Student: The target is a bacterial DUF2442 domain-containing protein: MDFIPHVVEAEYIKNYTIRLRFSDGSIKIVSLESYVERGGVFSSLKDKEFFKNFFIDLNTLCWPNGADIAPERLYEIGKKVSNEMLEVAYEKS

The starting nanobody is: QLQLVESGGGLVQAGGSMRLSCAASRNTEDMIAGWHRQAPGKQRELVAIILYEGTNYADSVKGRFTISRDNTKNTVYLQMNSLKVEDTAVYYCAADDVNEGELYWGQGTQVTVSS

This is the structural model for those sequences.
């Protein structure tokens, strides 16, 4: 079975950019401007208030009009955040 | 290449305030900026991060420290209030250029909190 990442958390940043956490623990910054330009179900994403109404369903990023993006595509285009910037203070007993 | 230079450290009394600055040699607007610290004999720990308007903090500093940035000056700040002796450490600025996959560090600035 090929690797299939799951989107487990998403946070709006600015413009058409979202921070995603994937099931493998990685965090990636994803720019979706190219999807806004595609048309069809993605044409509504041009409205930034509508764009911000994303949610996670079926392990990926979705919008109320039925648009979604395959989680493996989000994983592919996302820019990985380095591990040094992910961790809150580690406490050792 | 990106150079980061911290300033603003020094000696402060417990309960006091101090602001650290991190000057970058070029625009870091789209990078994740952060502050780490390392106390004597301890591992370096992440203190605060900022990306655009989003921030996150270590539990030990929440409510006392504030990270901010001024992109017109290519500078990231750490405002430290209600300082405690355990905040004594060398503080390091970091910038993660996620687009290039590069993580940059400053030289560090000493913060000493006296009781």

Tutor: All structures and binding effects here come from computer predictions, not experiments.

Student: Numbering each chain sequentially, binder Tyr52 in CDR2 rests on target Ile13 and Lys14, while Asp96 in CDR3 hydrogen-bonds to target Ser82 and touches Met85. Can you tell me whether Y52D+D96Y improves or worsens binding?

Tutor: It greatly worsens predicted binding, leaving no reliable placement on the target. Either the lost ring or the lost hydrogen bonds could be responsible. The starting design remains the incumbent.

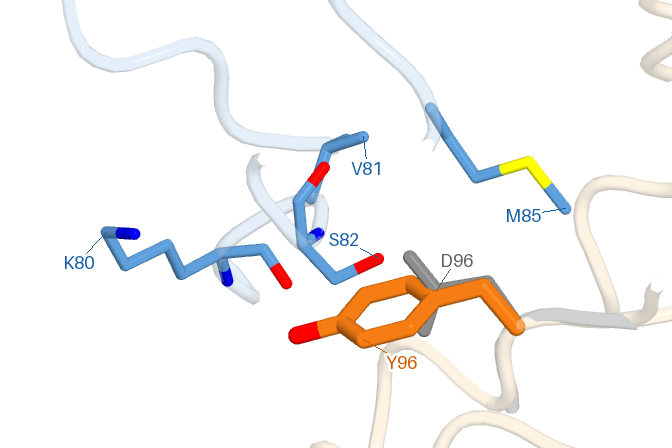
D96Y overlaid on the incumbent's pose near target Ser82 and Met85, with the old side chain gray, the new orange and target residues blue. In every panel, a dashed line is a polar contact in that particular model; the text follows the consensus of the predictions, so the two can differ.

Student: Ile32 in CDR1 contacts target Val81 and Met85, and Ala94 in CDR3 grazes that methionine. Does I32Y+A94L help or hurt?

Tutor: Neither, in the prediction, so the incumbent stays. Tyr32 keeps both contacts and hydrogen-bonds to target Arg19, Leu94 meets target Met85, and binder His36 leans on target Glu84. The extra contacts bring no evident gain.

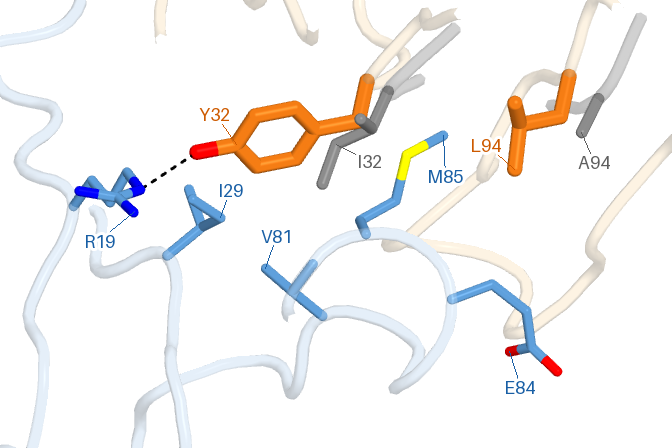
I32Y+A94L with target Arg19, Val81, Glu84 and Met85.

Student: Gly54 in CDR2 has no lasting target contact. True or false: compared with the incumbent, G54V changes binding very little.

Tutor: False; predicted binding deteriorates sharply, and the variant is dropped. No dependable complex emerges. Perhaps the loop, as it sits in this design, cannot accommodate a branched side chain.

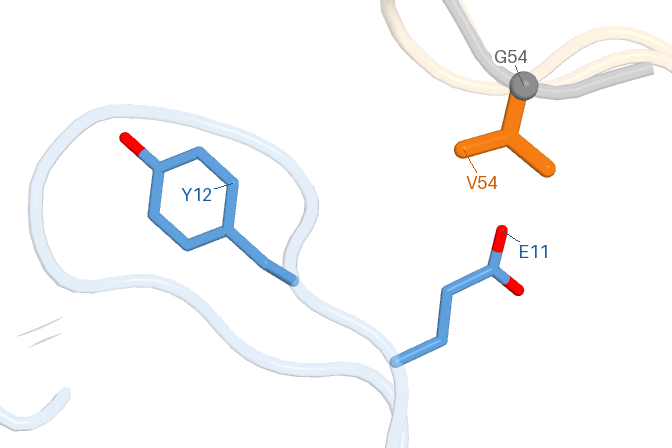
G54V overlaid on the incumbent's pose near target Glu11 and Tyr12.

Student: Glu29 in CDR1 forms a salt bridge with target Lys14, and Val98 in CDR3 touches target Ile29, Lys79 and Val81. Does E29T+V98Y hurt binding?

Tutor: No, it is predicted to help, and it becomes the incumbent. The binder shifts, its Thr29 makes no persistent contact, and Tyr98 lies against target Ile29 and Lys79. A broad ring may suit the isoleucine and the lysine's hydrocarbon stem, though this comparison cannot separate the two substitutions.

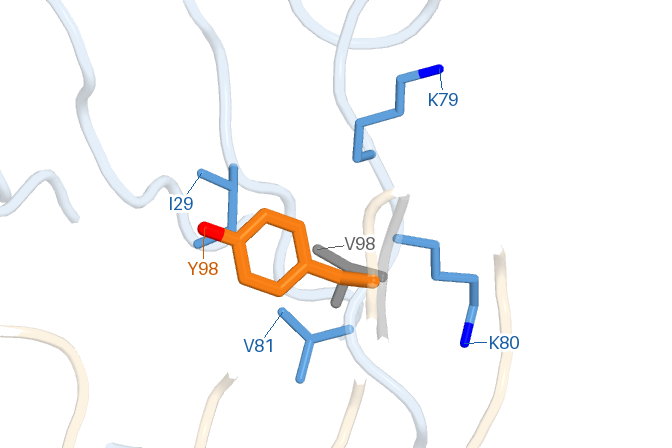
V98Y with target Ile29, Lys79, Lys80 and Val81.

Student: Asn56 in CDR2 now hydrogen-bonds to target Glu87, while binder Asp96 still engages target Ser82 and Met85. Summarise the binding consequence of N56Y+D96Y.

Tutor: Greatly reduced binding in the model, with no trustworthy pose, so neither is kept. Both variants containing D96Y fare badly, which casts suspicion on it, although each carries another substitution.

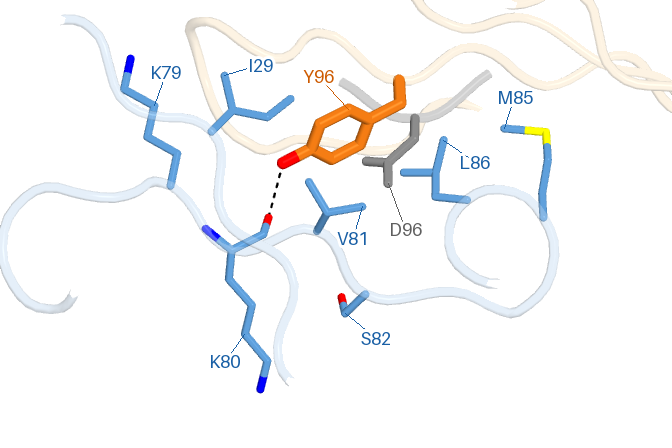
D96Y with target Val81, Ser82, Met85 and their neighbours.

Student: Binder Ala94 now sits against target Met85. Can you tell me whether A94F improves or worsens binding?

Tutor: It worsens predicted binding severely, and alanine stays. The binder cannot be placed with confidence. Leucine is tolerated here in the earlier pair, so the likely trouble is the greater bulk and rigidity of a phenyl ring.

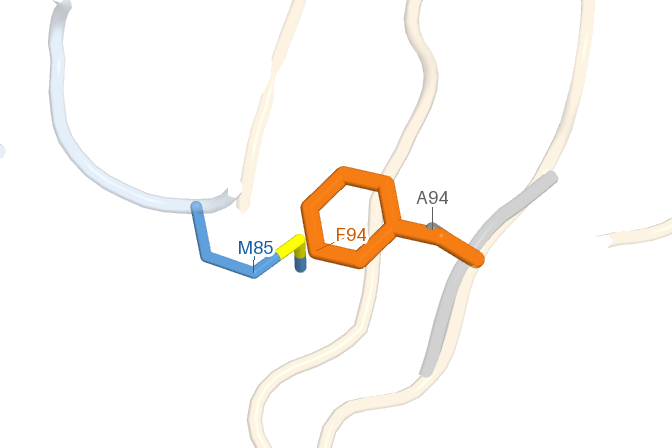
A94F overlaid on the incumbent's pose beside target Met85.

Student: Binder Tyr52 still lies on target Ile13 and Lys14. Does Y52M help or hurt?

Tutor: It hurts in the prediction, so tyrosine stays. Met52 reaches the same residues, but the pose moves. Binder Leu46 and Asn56 pick up target Val88, Asn56 bonds to the backbone of target Ala89, and binder Leu103 leaves target Met85. A flexible chain may position the binder less well than a flat ring.

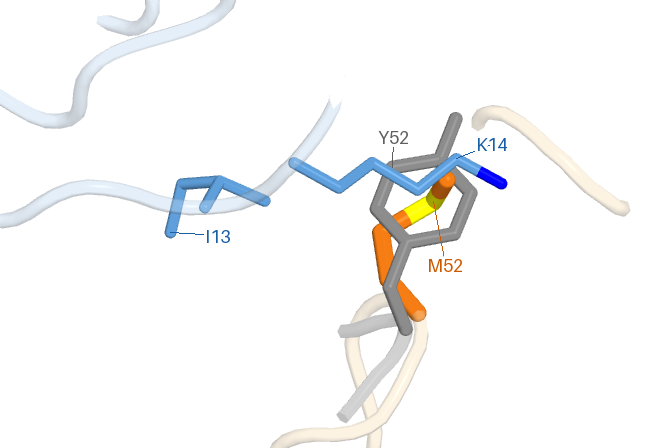
Y52M with target Ile13 and Lys14.

Student: Binder Gly54 still lacks a stable contact. True or false: on the present incumbent, G54V changes binding very little.

Tutor: False; predicted binding improves, making this the incumbent. Val54 meets target Glu11 and Ile13, and binder Asn56 gains a hydrogen bond to target Arg19, while Asp96 loses its packing against target Ser82. The same substitution fares badly before E29T+V98Y, so the shifted pose plausibly gives valine a surface to rest on.

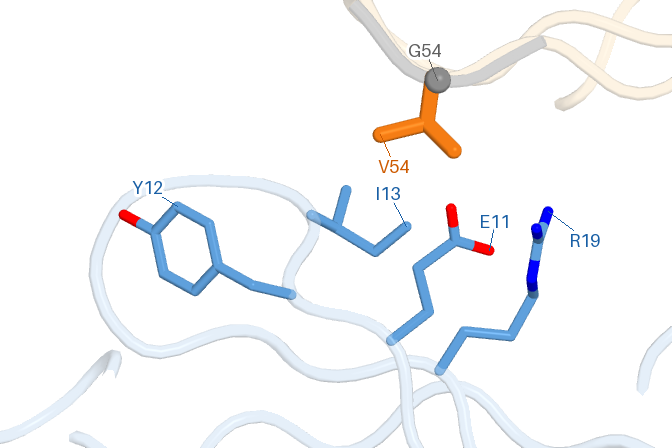
G54V with target Glu11, Tyr12, Ile13 and Arg19.

Student: Binder Tyr98 covers target Ile29 and Lys79. Does the reversal Y98V hurt binding?

Tutor: Yes, it badly hurts computed binding, and no clear pose remains. Tyr98 stays, and this single substitution shows its importance in the incumbent. Both designs pairing Val54 with Val98 do poorly, suggesting that Val54 depends on the tyrosine.

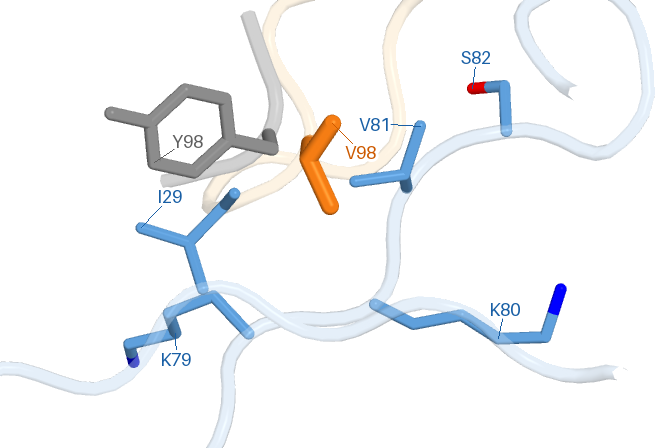
Y98V overlaid on the incumbent's pose near target Ile29, Lys79 and Val81.

Student: Gly34 in CDR1 only brushes target Met85, and binder Tyr52 contacts target Ile13 and Lys14. Summarise the consequence of G34A+Y52F.

Tutor: Reduced binding is predicted, so the incumbent holds. Ala34 reaches target Met85 and Phe52 keeps the tyrosine's partners, but binder Asn56 loses its bond to target Arg19. That loss may contribute, though it cannot be assigned to either substitution.

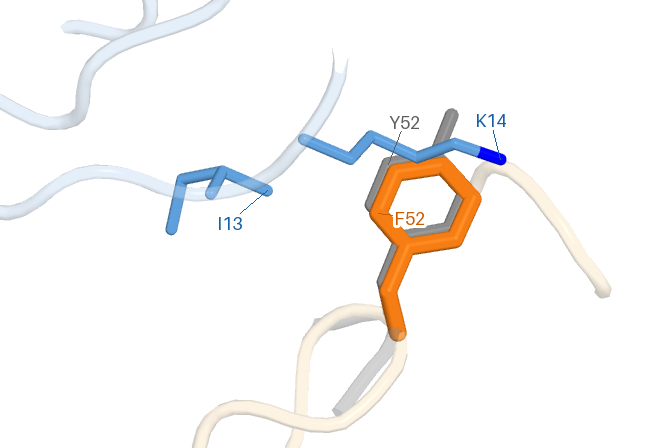
Y52F with target Ile13 and Lys14.

Student: Binder Tyr52 touches target Ile13 and Lys14, and Tyr98 touches target Ile29 and Lys79. Can you tell me whether Y52F+Y98H improves or worsens binding?

Tutor: It worsens modelled binding greatly and is set aside, without a credible arrangement to inspect. Both replacements are aromatic, so simply having rings at these positions seems insufficient.

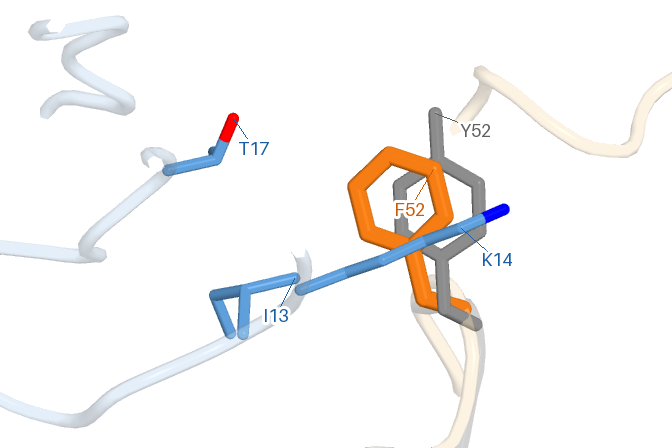
Y52F overlaid on the incumbent's pose near target Ile13, Lys14 and Thr17.

Student: Binder Asp96 hydrogen-bonds to both the backbone and side chain of target Ser82, and touches Met85. Does D96V help or hurt?

Tutor: It hurts heavily in the prediction, leaving the binder's position uncertain, so aspartate stays. Here position 96 changes alone. Valine's side chain cannot accept hydrogen bonds, which suggests that the polar link to target Ser82 is an anchor.

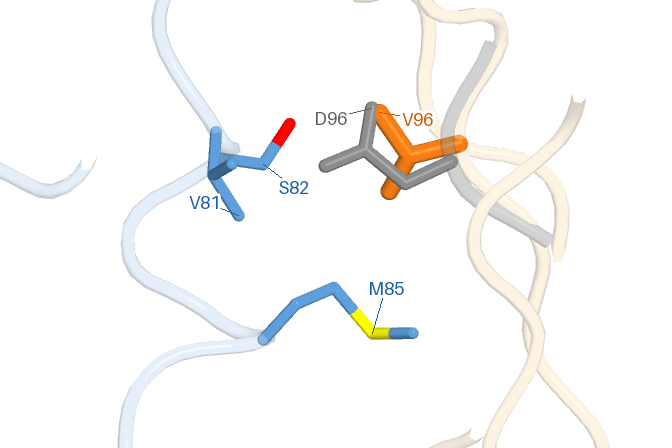
D96V overlaid on the incumbent's pose near target Val81, Ser82 and Met85.

Student: Y52V+Y98V replaces the binder rings lying on target Ile13 and Lys14 and on target Ile29 and Lys79. True or false: binding changes very little.

Tutor: False; expected binding deteriorates steeply, with no convincing pose, and the incumbent stands. Y98V is already very damaging alone, so this says little about valine at 52.

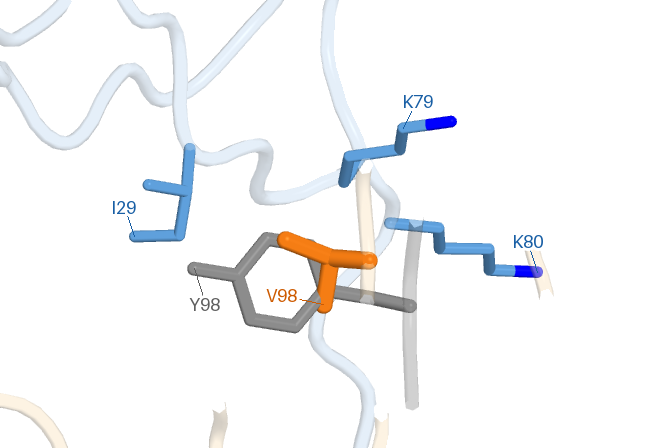
Y98V with target Ile29, Lys79 and Lys80.

Student: Y52F alone removes just the hydroxyl from the binder ring beside target Ile13 and Lys14. Does it hurt binding?

Tutor: Yes, predicted binding suffers greatly, and tyrosine is retained. No reliable complex is found. The hydroxyl appears to matter, but Tyr52 shows no hydrogen bond to the target, so the contacts do not explain why. Nor is it clear why the loss is milder alongside G34A.

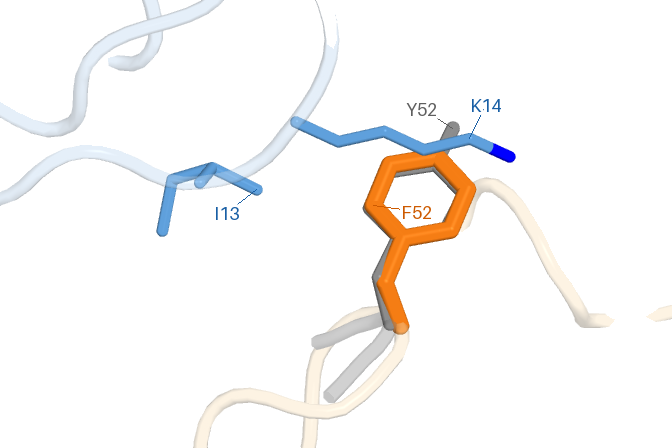
Y52F overlaid on the incumbent's pose beside target Ile13 and Lys14.

Student: Binder Asn56 hydrogen-bonds to target Arg19, while Tyr52 rests on target Ile13 and Lys14. Summarise the consequence of Y52F+N56V.

Tutor: Much reduced binding in the model, with the placement unresolved, so both are discarded. Valine cannot reproduce asparagine's side-chain bond, but Y52F alone could account for the result.

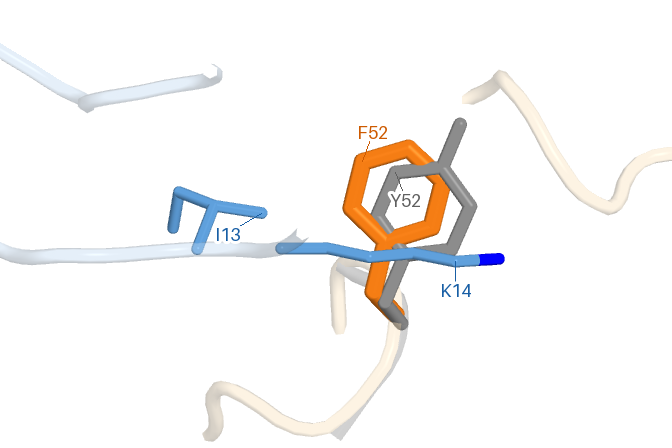
Y52F from this pair, overlaid on the incumbent's pose near target Ile13 and Lys14.

Student: Y52E+Y98I exchanges the binder tyrosine on target Ile13 and Lys14 for an acid, and the one on target Ile29 and Lys79 for a branched hydrocarbon. Does it improve or worsen binding?

Tutor: It worsens predicted binding by a wide margin, and the incumbent remains. There is no well-defined pose. Glutamate could in principle pair with lysine, and isoleucine is hydrophobic, but together they apparently cannot replace the two broad rings.

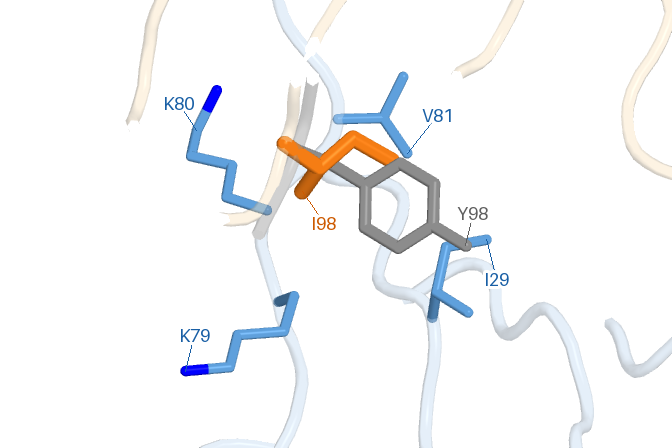
Y98I overlaid on the incumbent's pose near target Ile29, Lys79 and Val81.

Student: Ala33 in CDR1 scarcely reaches target Met85, and Ile49 in CDR2 only skims target Arg19 and Met85. Does A33V+I49L help or hurt?

Tutor: It helps in the prediction and becomes the incumbent. Leu49 settles against target Met85, while Val33 remains peripheral. In the binder framework, Arg44 gains a salt bridge to target Glu84, and His36 moves its hydrogen bond from the backbone of target Glu84 to that of Met85, which it also presses against. Binder Leu46 loses target Met85, and Asp96 loses its bond to the side chain of target Ser82. Leucine's different branching may fit the methionine better, but neither substitution is tested alone.

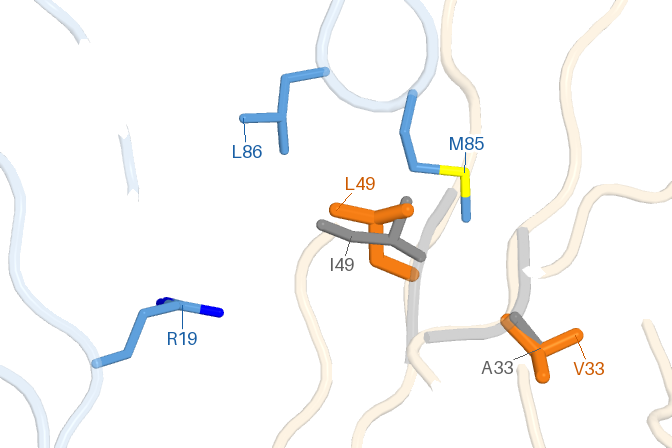
A33V+I49L with target Arg19, Met85 and Leu86.

Student: Which design is best overall?

Tutor: The one carrying E29T+A33V+I49L+G54V+V98Y. It is predicted to bind far better than the start, with moderate confidence in its interface. Its sequence is: QLQLVESGGGLVQAGGSMRLSCAASRNTTDMIVGWHRQAPGKQRELVALILYEVTNYADSVKGRFTISRDNTKNTVYLQMNSLKVEDTAVYYCAADDYNEGELYWGQGTQVTVSS

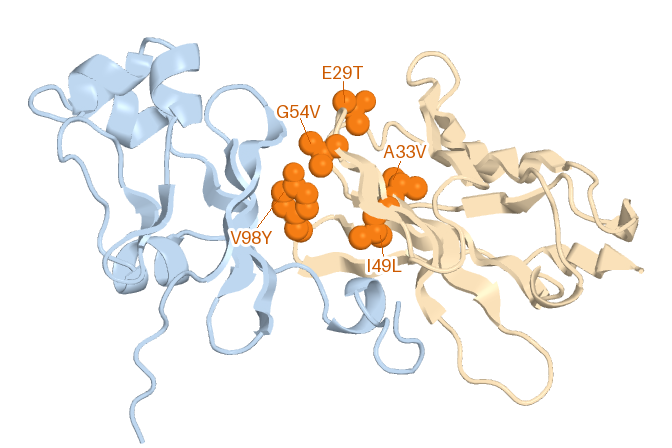
The whole final complex, with the target pale blue, the binder pale orange and side chains differing from the start as orange spheres.

Student: What does this target want from a binder?

Tutor: The predictions favor a largely hydrophobic cradle for target Met85, lined by binder Ile32, Leu49, Leu103 and a small Ala94. Polar groups secure the same stretch: binder Asp96 and His36 bond to the target backbone at Ser82 and Met85 respectively, while binder Arg44 and Trp105 offer target Glu84 a positive charge and a hydrogen bond.

They also favor two binder tyrosines, each lying on an isoleucine and a lysine: Tyr52 on target Ile13 and Lys14, and Tyr98 on target Ile29 and Lys79. Binder Leu51 and Val54 add nonpolar cover for target Ile13, and Asn56 supplies a polar partner for target Arg19.

They argue against replacing binder Tyr52, even with phenylalanine, making position 96 hydrophobic, putting phenylalanine at 94, or pairing Val54 with valine at 98. More contacts alone do not ensure better predicted binding, and a substitution's value can depend on the rest of the design.